A minibinder against a bacterial DUF192 domain-containing protein

The starting design was a 67-residue minibinder directed at a bacterial DUF192 domain-containing protein. Nothing was tested at the bench; all structures and effects on binding were computed.

Target sequence: MNKKKVVKIINATNGHFLAKIAVYADSFFSRLVGLLGKKSLEEGEGLVLKPCNMVHTIGMRFDIDVLFLSEANEILYIINEMKPQKISPLIKKSVLVVELPAGTIQKTNTQIGDEIELLVENKPA

Starting binder sequence: MRSVAELLEHAMELGADWFAIHFPNGAVVTFMLDNETGKVYYDDPSGERRELTEESLAEFEELQAAQ

Structure prediction before any mutation:
């Protein structure tokens, strides 16, 4: 059943996994597959929004860590523990946003300028 | 309490291209903002890109209010 794309997310600069199963929301599936029905992001989970260069957490009920990535998957901007009801700055060069469980960025020592790798889970070989 | 319309206007004023809003039920909708025309687009549940209308905006306002 291939109803959604999932990816692994790795900080390629330091080798840490950021997410083991992240939902990849590439505009056509993002609205209904995102965080539907969730009370939190659990360790190893995540969400990739593409394209995206600004986010608003108006309807969220839990904190997230947020990464803004360039077209080359370089981290341009980081929000640690973004609270509900907040608006991000506009990161004009961002084309992709990664959302992670709050605290993930600190635990993995992830920094602006680090390179991110997205590994698609190949379901049908 | 900002409406979806007010959030989109604000993002348009800032020059955002792709503005994602997290709604209370956990859905995430990414709006595509065309700053040259002032038009806004989104993908519907079937994956079809739609121009935002007064009617679809009202649906998003209801979704925001449905805590």
């Amino acid at each position: 059943m291939n109803k959604k794309k999932v990816v692994k997310i790795i900080n390629a600069t330091n080798g840490h996994f950021l997410a083991k199963i992240a939902v990849y929301a590439d505009s056509f599936f993002s609205r209904l597959v995102g965080l539907l029905g969730k009370k939190s992001l659990e360790e190893g989970e995540g969400l990739v929004l593409k394209p995206c260069n600004m986010v608003h957490t108006i309807g969220m009920r839990f904190d997230i860590d947020v990464l803004f990535l360039s077209e080359a998957n370089e981290i341009l901007y980081i929000i640690n523990e973004m609270k509900p009801q907040k608006i991000s700055p506009l990161i004009k060069k961002s084309v992709l946003v990664v959302e992670l469980p709050a605290g993930t960025i600190q635990k993995t020592n992830t920094q602006i300028g680090d390179e991110i790798e997205l590994l698609v889970e190949n379901k049908p070989a | 309490m900002r409406s979806v319309a007010e959030l989109l206007e604000h993002a348009m004023e800032l020059g955002a291209d792709w503005f994602a809003i997290h709604f209370p039920n956990g859905a995430v909708v990414t709006f595509m903002l065309d700053n040259e025309t002032g038009k806004v687009y989104y993908d519907d549940p079937s994956g079809e890109r739609r121009e935002l209308t007064e009617e679809s905006l009202a649906e998003f306002e209801e979704l925001q209010a449905a805590q």

The binder's first strand lay along the target, with W18, A20 and H22 forming backbone hydrogen bonds to target N53, M54, H56 and G59. Binder L7, L14, A16 and F19 together covered a patch made of target M54, V55, H56 and I87. At one end, binder D17 hydrogen-bonded to target N53 and formed a salt bridge with target K92; at the other, binder H22 hydrogen-bonded to target E99. Each step mutated the best binder so far, called the reference.

1. Applied to the starting design, D17A and H22R were predicted to be severely detrimental to binding. No reliable pose emerged. Alanine lacked the carboxylate that had paired with target K92, and arginine may have been too long for the space beside target T57, M60 and E99.

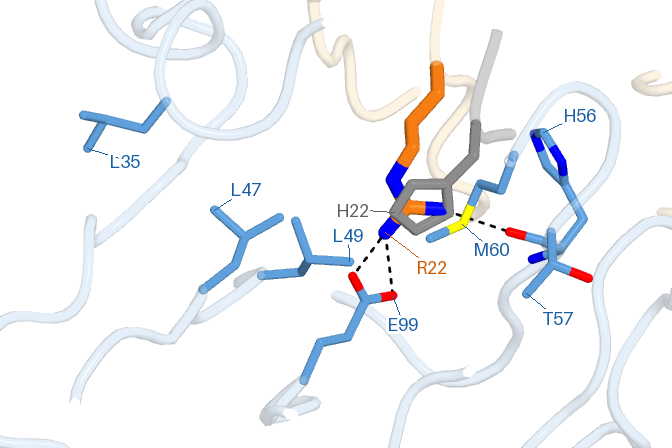
Binder mutation H22R, with the old side chain gray, the new one orange, and target residues including T57, M60 and E99 blue. Here and below, any dashes link polar atoms that lie close in one sampled model; a bond that most other predictions lack is treated as absent in the text.

2. Against the reference, D17Q, A20Y and I21A were predicted to leave a far poorer binder. The complex could not be modelled with confidence. Binder A20 had paired closely with target M54 and H56, so a tyrosine there may have obstructed the strand, although the charge at position 17 was also lost.

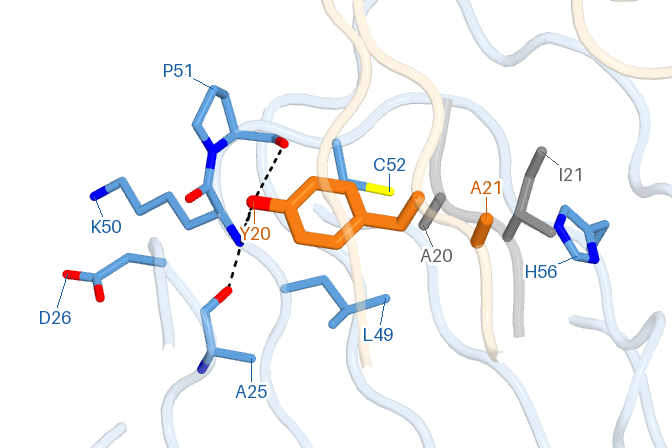
Binder mutations A20Y and I21A, with target L49, P51, C52 and H56.

3. The complex bearing V4L, D17V and V28T was predicted to be much looser than that of the reference, and its geometry was uncertain. Binder V4 had made no lasting contact, so the likelier costs were the lost polar side chain at position 17 and a new hydroxyl against hydrophobic target L49.

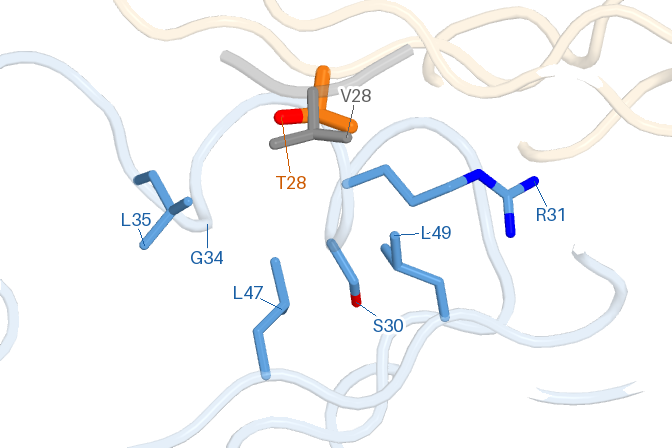
Binder mutation V28T, with target L35, L47 and L49.

4. Swapping in W18N and D44I gave a weaker predicted binder. Binder N18 kept its contacts with target P51 and N53 in part, but lost the indole's packing against target C52, N53 and V95 and the backbone bond to target M54. The neighbouring D17 salt bridge also disappeared. Binder position 44 had only grazed target F28, which suggested that losing the ring mattered more.

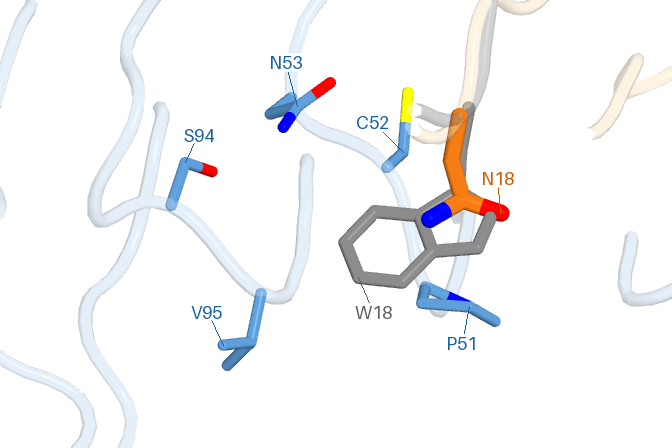
Binder mutation W18N, with target P51, C52, N53 and V95.

5. The L14F and D43E variant was computed to be a far worse binder than the reference, with no dependable placement. Binder L14, in the first helix, had rested on target M54, where a rigid ring may have fitted poorly. An effect of the longer acid near target F28 could not be excluded.

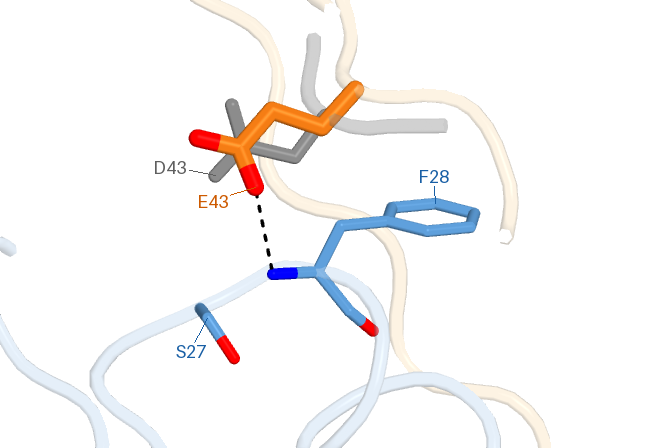
Binder mutation D43E, with target S27 and F28.

6. Predicted affinity after A20S and P45E stood about level with that of the reference, which was retained. The small serine preserved the backbone bonds to target M54 and H56. The glutamate gave up proline's packing against target L32, while binder I21 and Q64 settled against target I58, perhaps in compensation.

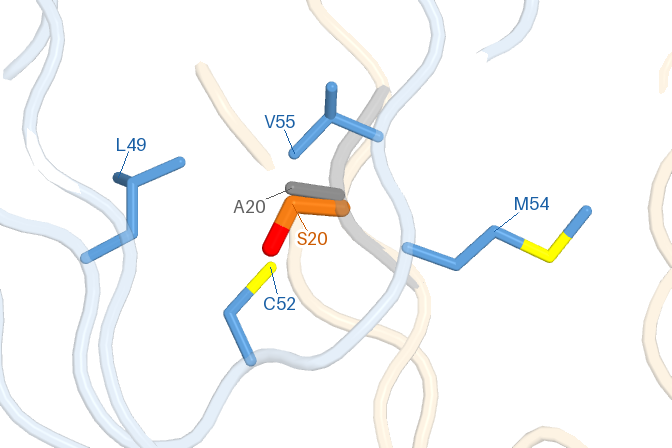
Binder mutation A20S, with target L49, C52, M54 and V55.

7. Applied together, H10V, V28S and D43L were predicted to be highly detrimental to binding, and no convincing complex formed. Binder H10 and D43 had been marginal to the interface, whereas V28 had lain against target L49. As in step 3, a polar replacement may have suited that leucine poorly.

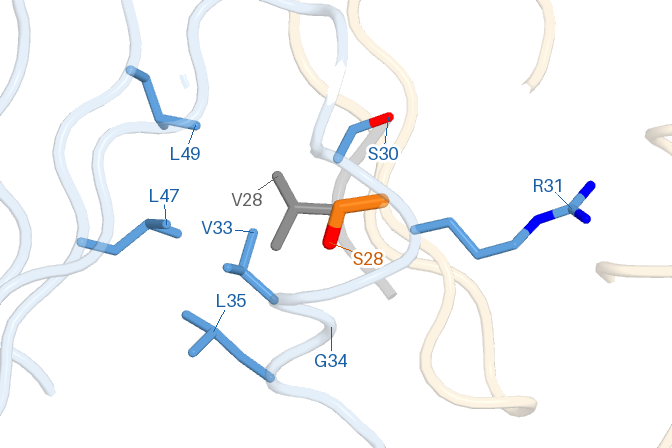
Binder mutation V28S, with target L35, L47 and L49.

8. Against the reference, N25S and P45E were predicted to leave a better binder, and both loop mutations were carried forward. Serine lost faint contacts with target L36 and G37. Glutamate left target L32 and brushed target F28 and R31, the latter offering an opposite charge. Binder Q64 met target I58, but had done so in steps 4 and 6 too, so the contacts did not clearly explain the gain.

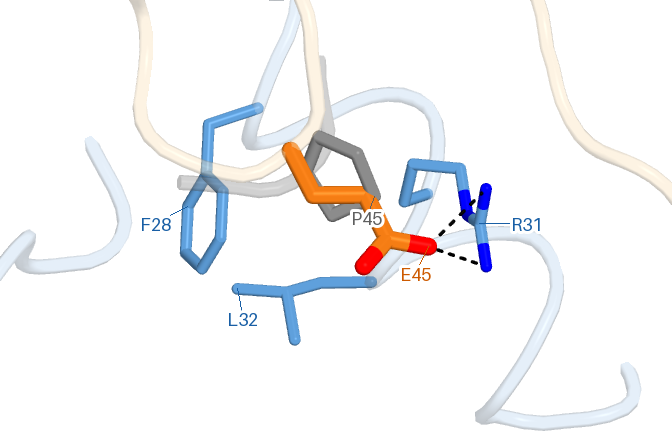
Binder mutation P45E, with target F28, R31 and L32.

9. The complex bearing L14E, A20N, S25N and A27G was expected to be far looser than that of the new reference. No pose was trustworthy. Besides reversing N25S, the step put a charge where leucine had covered target M54 and enlarged position 20 in the paired strand, both plausible costs.

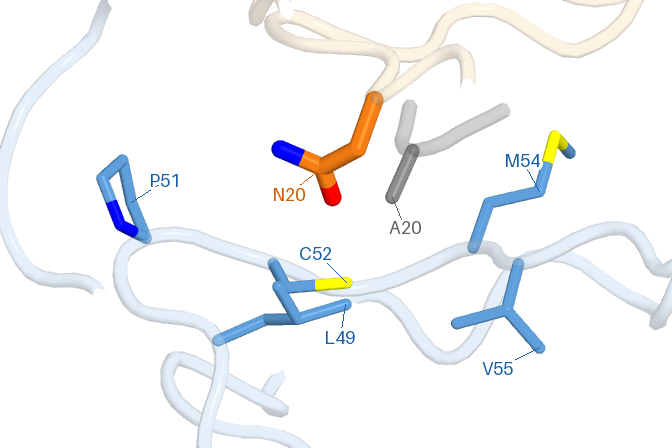
Binder mutation A20N, with target L49, C52, M54 and V55.

10. Swapping in L14Y, D17K, F19W and I21M gave a much weaker predicted binder. Binder Y14 left target M54, K17 lost the bonds to target N53 and K92, and W19 held target M54 but not V55, H56 or I87. Binder M21 touched target H56 instead of I58. The polar anchor and hydrophobic patch thus appeared to deteriorate together.

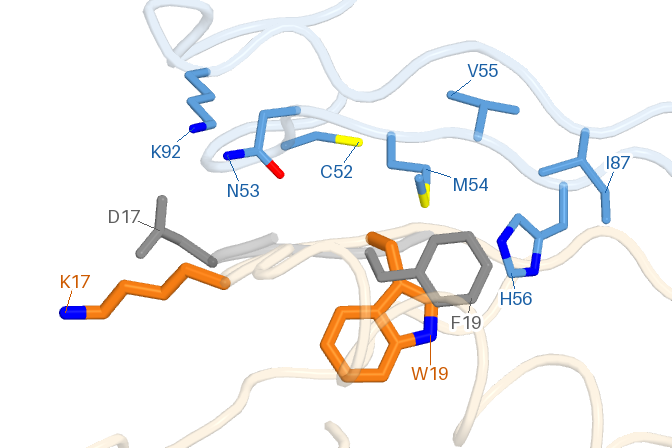
Binder mutations F19W and D17K, with target N53, M54, I87 and K92.

11. The variant with L14I, A20R, D44N and E45K was modelled as a far worse binder than the reference and could not be placed reliably. Arginine probably crowded the strand pairing at target M54 and H56, while lysine may have been repelled by target R31.

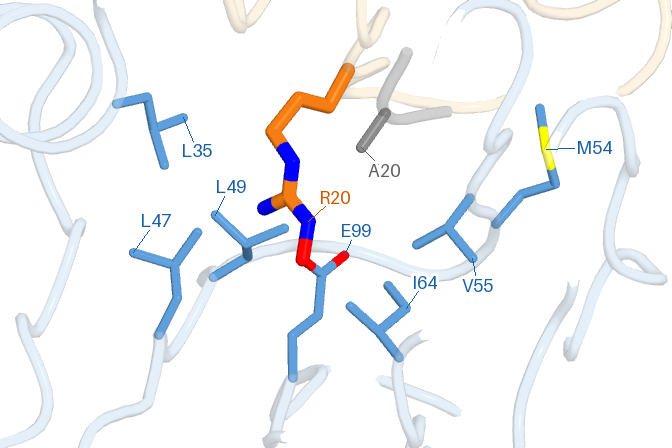
Binder mutation A20R, with target L47, L49, V55 and E99.

12. Predicted affinity after A20S, A58R and Q64M stood below that of the reference. Binder S20 kept its backbone bonds; in the second helix, M64 still lay against target I58 and R58 stayed clear of the target. These unchanged contacts did not account for the decline.

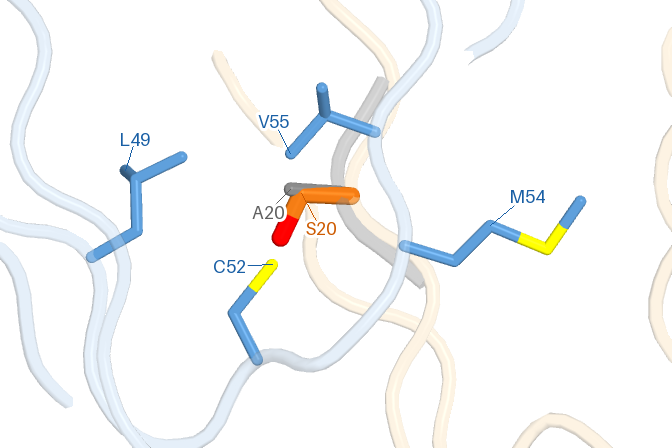
Binder mutation A20S, with target C52, M54 and V55.

13. Applied to the reference, L7Y and F23T were predicted to be strongly detrimental to binding, leaving the pose unresolved. Tyrosine may have been too bulky where leucine had met target H56. Binder F23 had only skimmed target I58 and G59, but its ring may have supported the binder's own fold.

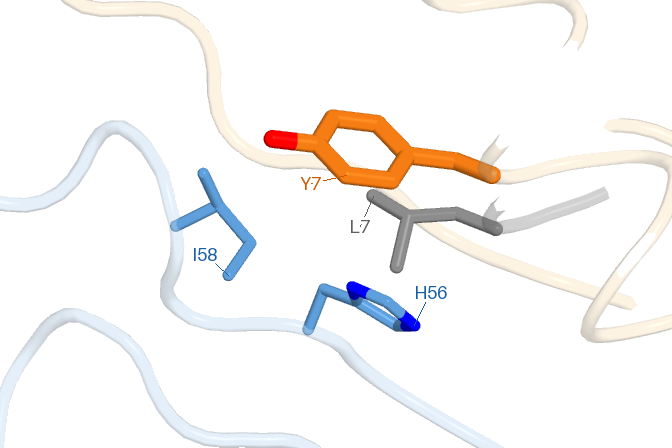
Binder mutation L7Y, with target H56 and I58.

14. Against the reference, D17K, W18M, V28I and D44H were predicted to leave a far poorer binder, without a credible bound structure. Lysine reversed the charge facing target K92, and methionine removed the broad ring that had covered target P51, C52 and N53. Either could have loosened that end of the strand.

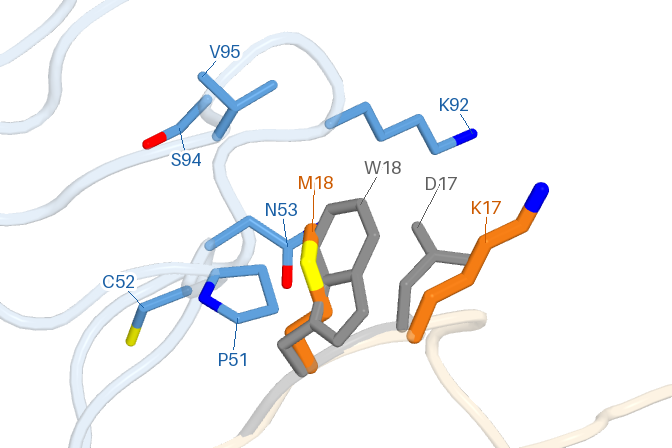
Binder mutations W18M and D17K, with target P51, C52, N53 and K92.

15. The complex bearing A16F, F19I, I21F and A27Y was predicted to be tighter, and this variant became the reference. Binder F16 offered target M54 a larger surface, while I19 retained target M54, V55 and I87. It released target H56, which binder F21 now covered along with target I58. Binder Y27 reached target L36, and binder S25 gained a backbone bond to target G37. Broader hydrophobic coverage probably helped, though no single mutation could be credited.

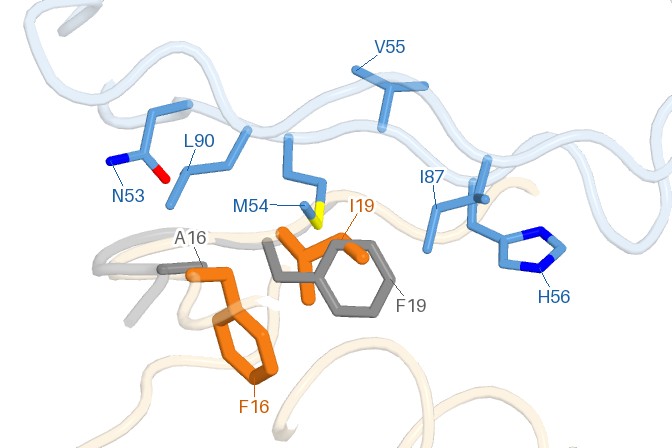
Binder mutations F19I and A16F, with target M54, V55, H56 and I87.

16. Swapping in G15M, W18Y and G26I gave a much weaker predicted binder that sat differently on the target. Binder Y18 kept none of tryptophan's contacts, and I26 lost the backbone bonds that glycine had made to target L35 and L36. Glycine permits conformations that larger residues resist, so backbone strain may have contributed.

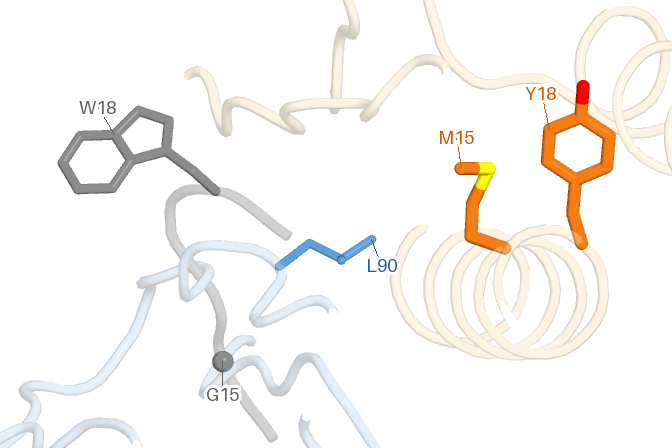
Binder mutations W18Y and G15M, with target L90 and the old binder superimposed on the new pose.

17. The R2K, N35H and T53D variant was computed to be a better binder than the reference and replaced it. All three positions lay in binder loops, with no persistent target contact before or after, so the interface offered no explanation.

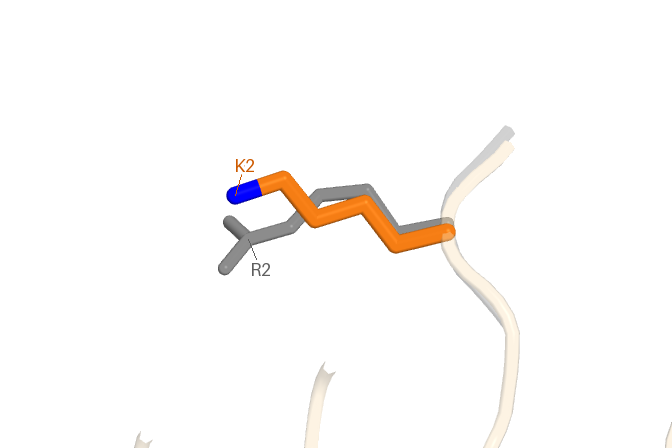
Binder mutation R2K, with no target residue near enough to be drawn.

18. Predicted affinity after I19W and Y27W stood far below that of the reference. Binder W19 kept target M54 and V55 but exchanged target I87 for H56. Position 27 went from grazing target L32 to lying against target R31, and binder A11 reached target M54. Tryptophan at position 19 had also missed target I87 in step 10, suggesting a poor fit, although neither step isolated it.

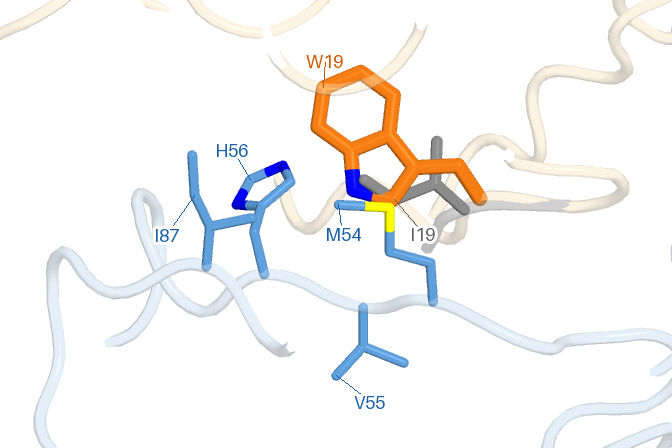
Binder mutation I19W, with target M54, V55, H56 and I87.

19. Applied together, L7Q, F21L, H35Y and Q64W were predicted to be severely detrimental to binding, and no pose could be assigned with confidence. Binder L7, F21 and Q64 had converged on target I58, the first two also covering target H56 and the glutamine bonding to the I58 backbone. Changing all three probably dismantled that cluster.

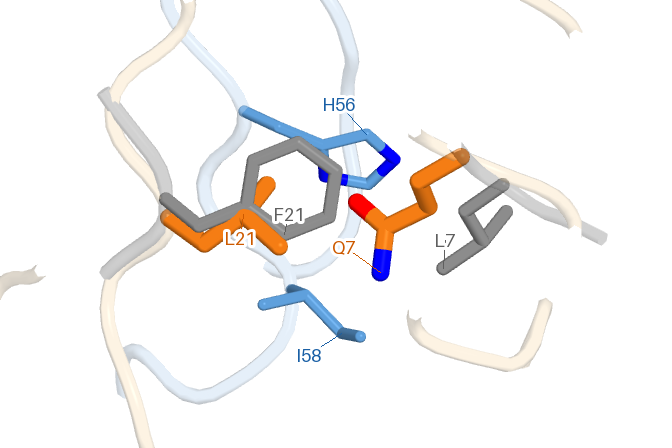
Binder mutations L7Q and F21L, with target H56 and I58 and the variant superimposed on the earlier design's pose.

The best design overall came from step 17 and was predicted to bind far better than the start, with a confidently modelled interface. It carried R2K, A16F, F19I, I21F, N25S, A27Y, N35H, P45E and T53D.

Final binder sequence: MKSVAELLEHAMELGFDWIAFHFPSGYVVTFMLDHETGKVYYDDESGERRELDEESLAEFEELQAAQ

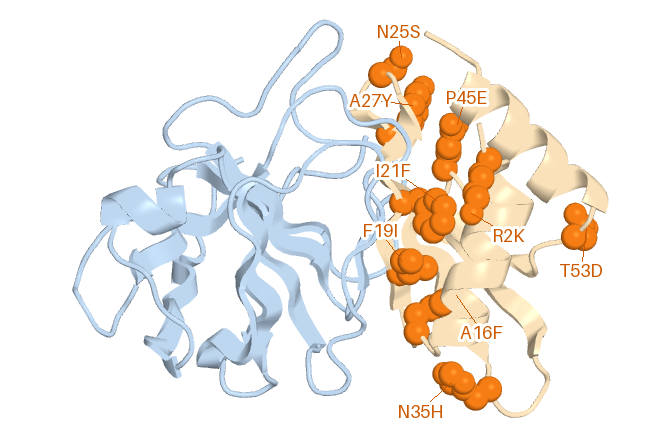
The whole final complex, with the target pale blue, the binder pale orange and the side chains that differ from the start as orange spheres.

Because mutations always came in groups, preferences at single positions remained inferences. The predictions favored a binder strand paired with target N53 to G59 through positions 18, 20 and 22. Along it, they favored aspartate at 17 for hydrogen bonding to target N53, tryptophan at 18 over target P51 and C52, a residue as small as alanine at 20, and histidine at 22 facing target E99. The salt bridge to target K92 was absent from the final complex and appeared dispensable.

Around that strand, the predictions favored fitted hydrophobic cover: binder L14 and F16 on target M54, isoleucine or phenylalanine at 19 reaching target V55 and I87, and binder L7 and F21 on target H56 and I58. Binder Q64 bonded to the backbone of target I58, and binder M32, D43 and R49 lay against target F28. They disfavored variants that replaced D17 or W18, enlarged position 20 beyond serine, put tryptophan at 19, made position 28 polar, or exchanged the leucines at 7 and 14 for aromatic or polar residues.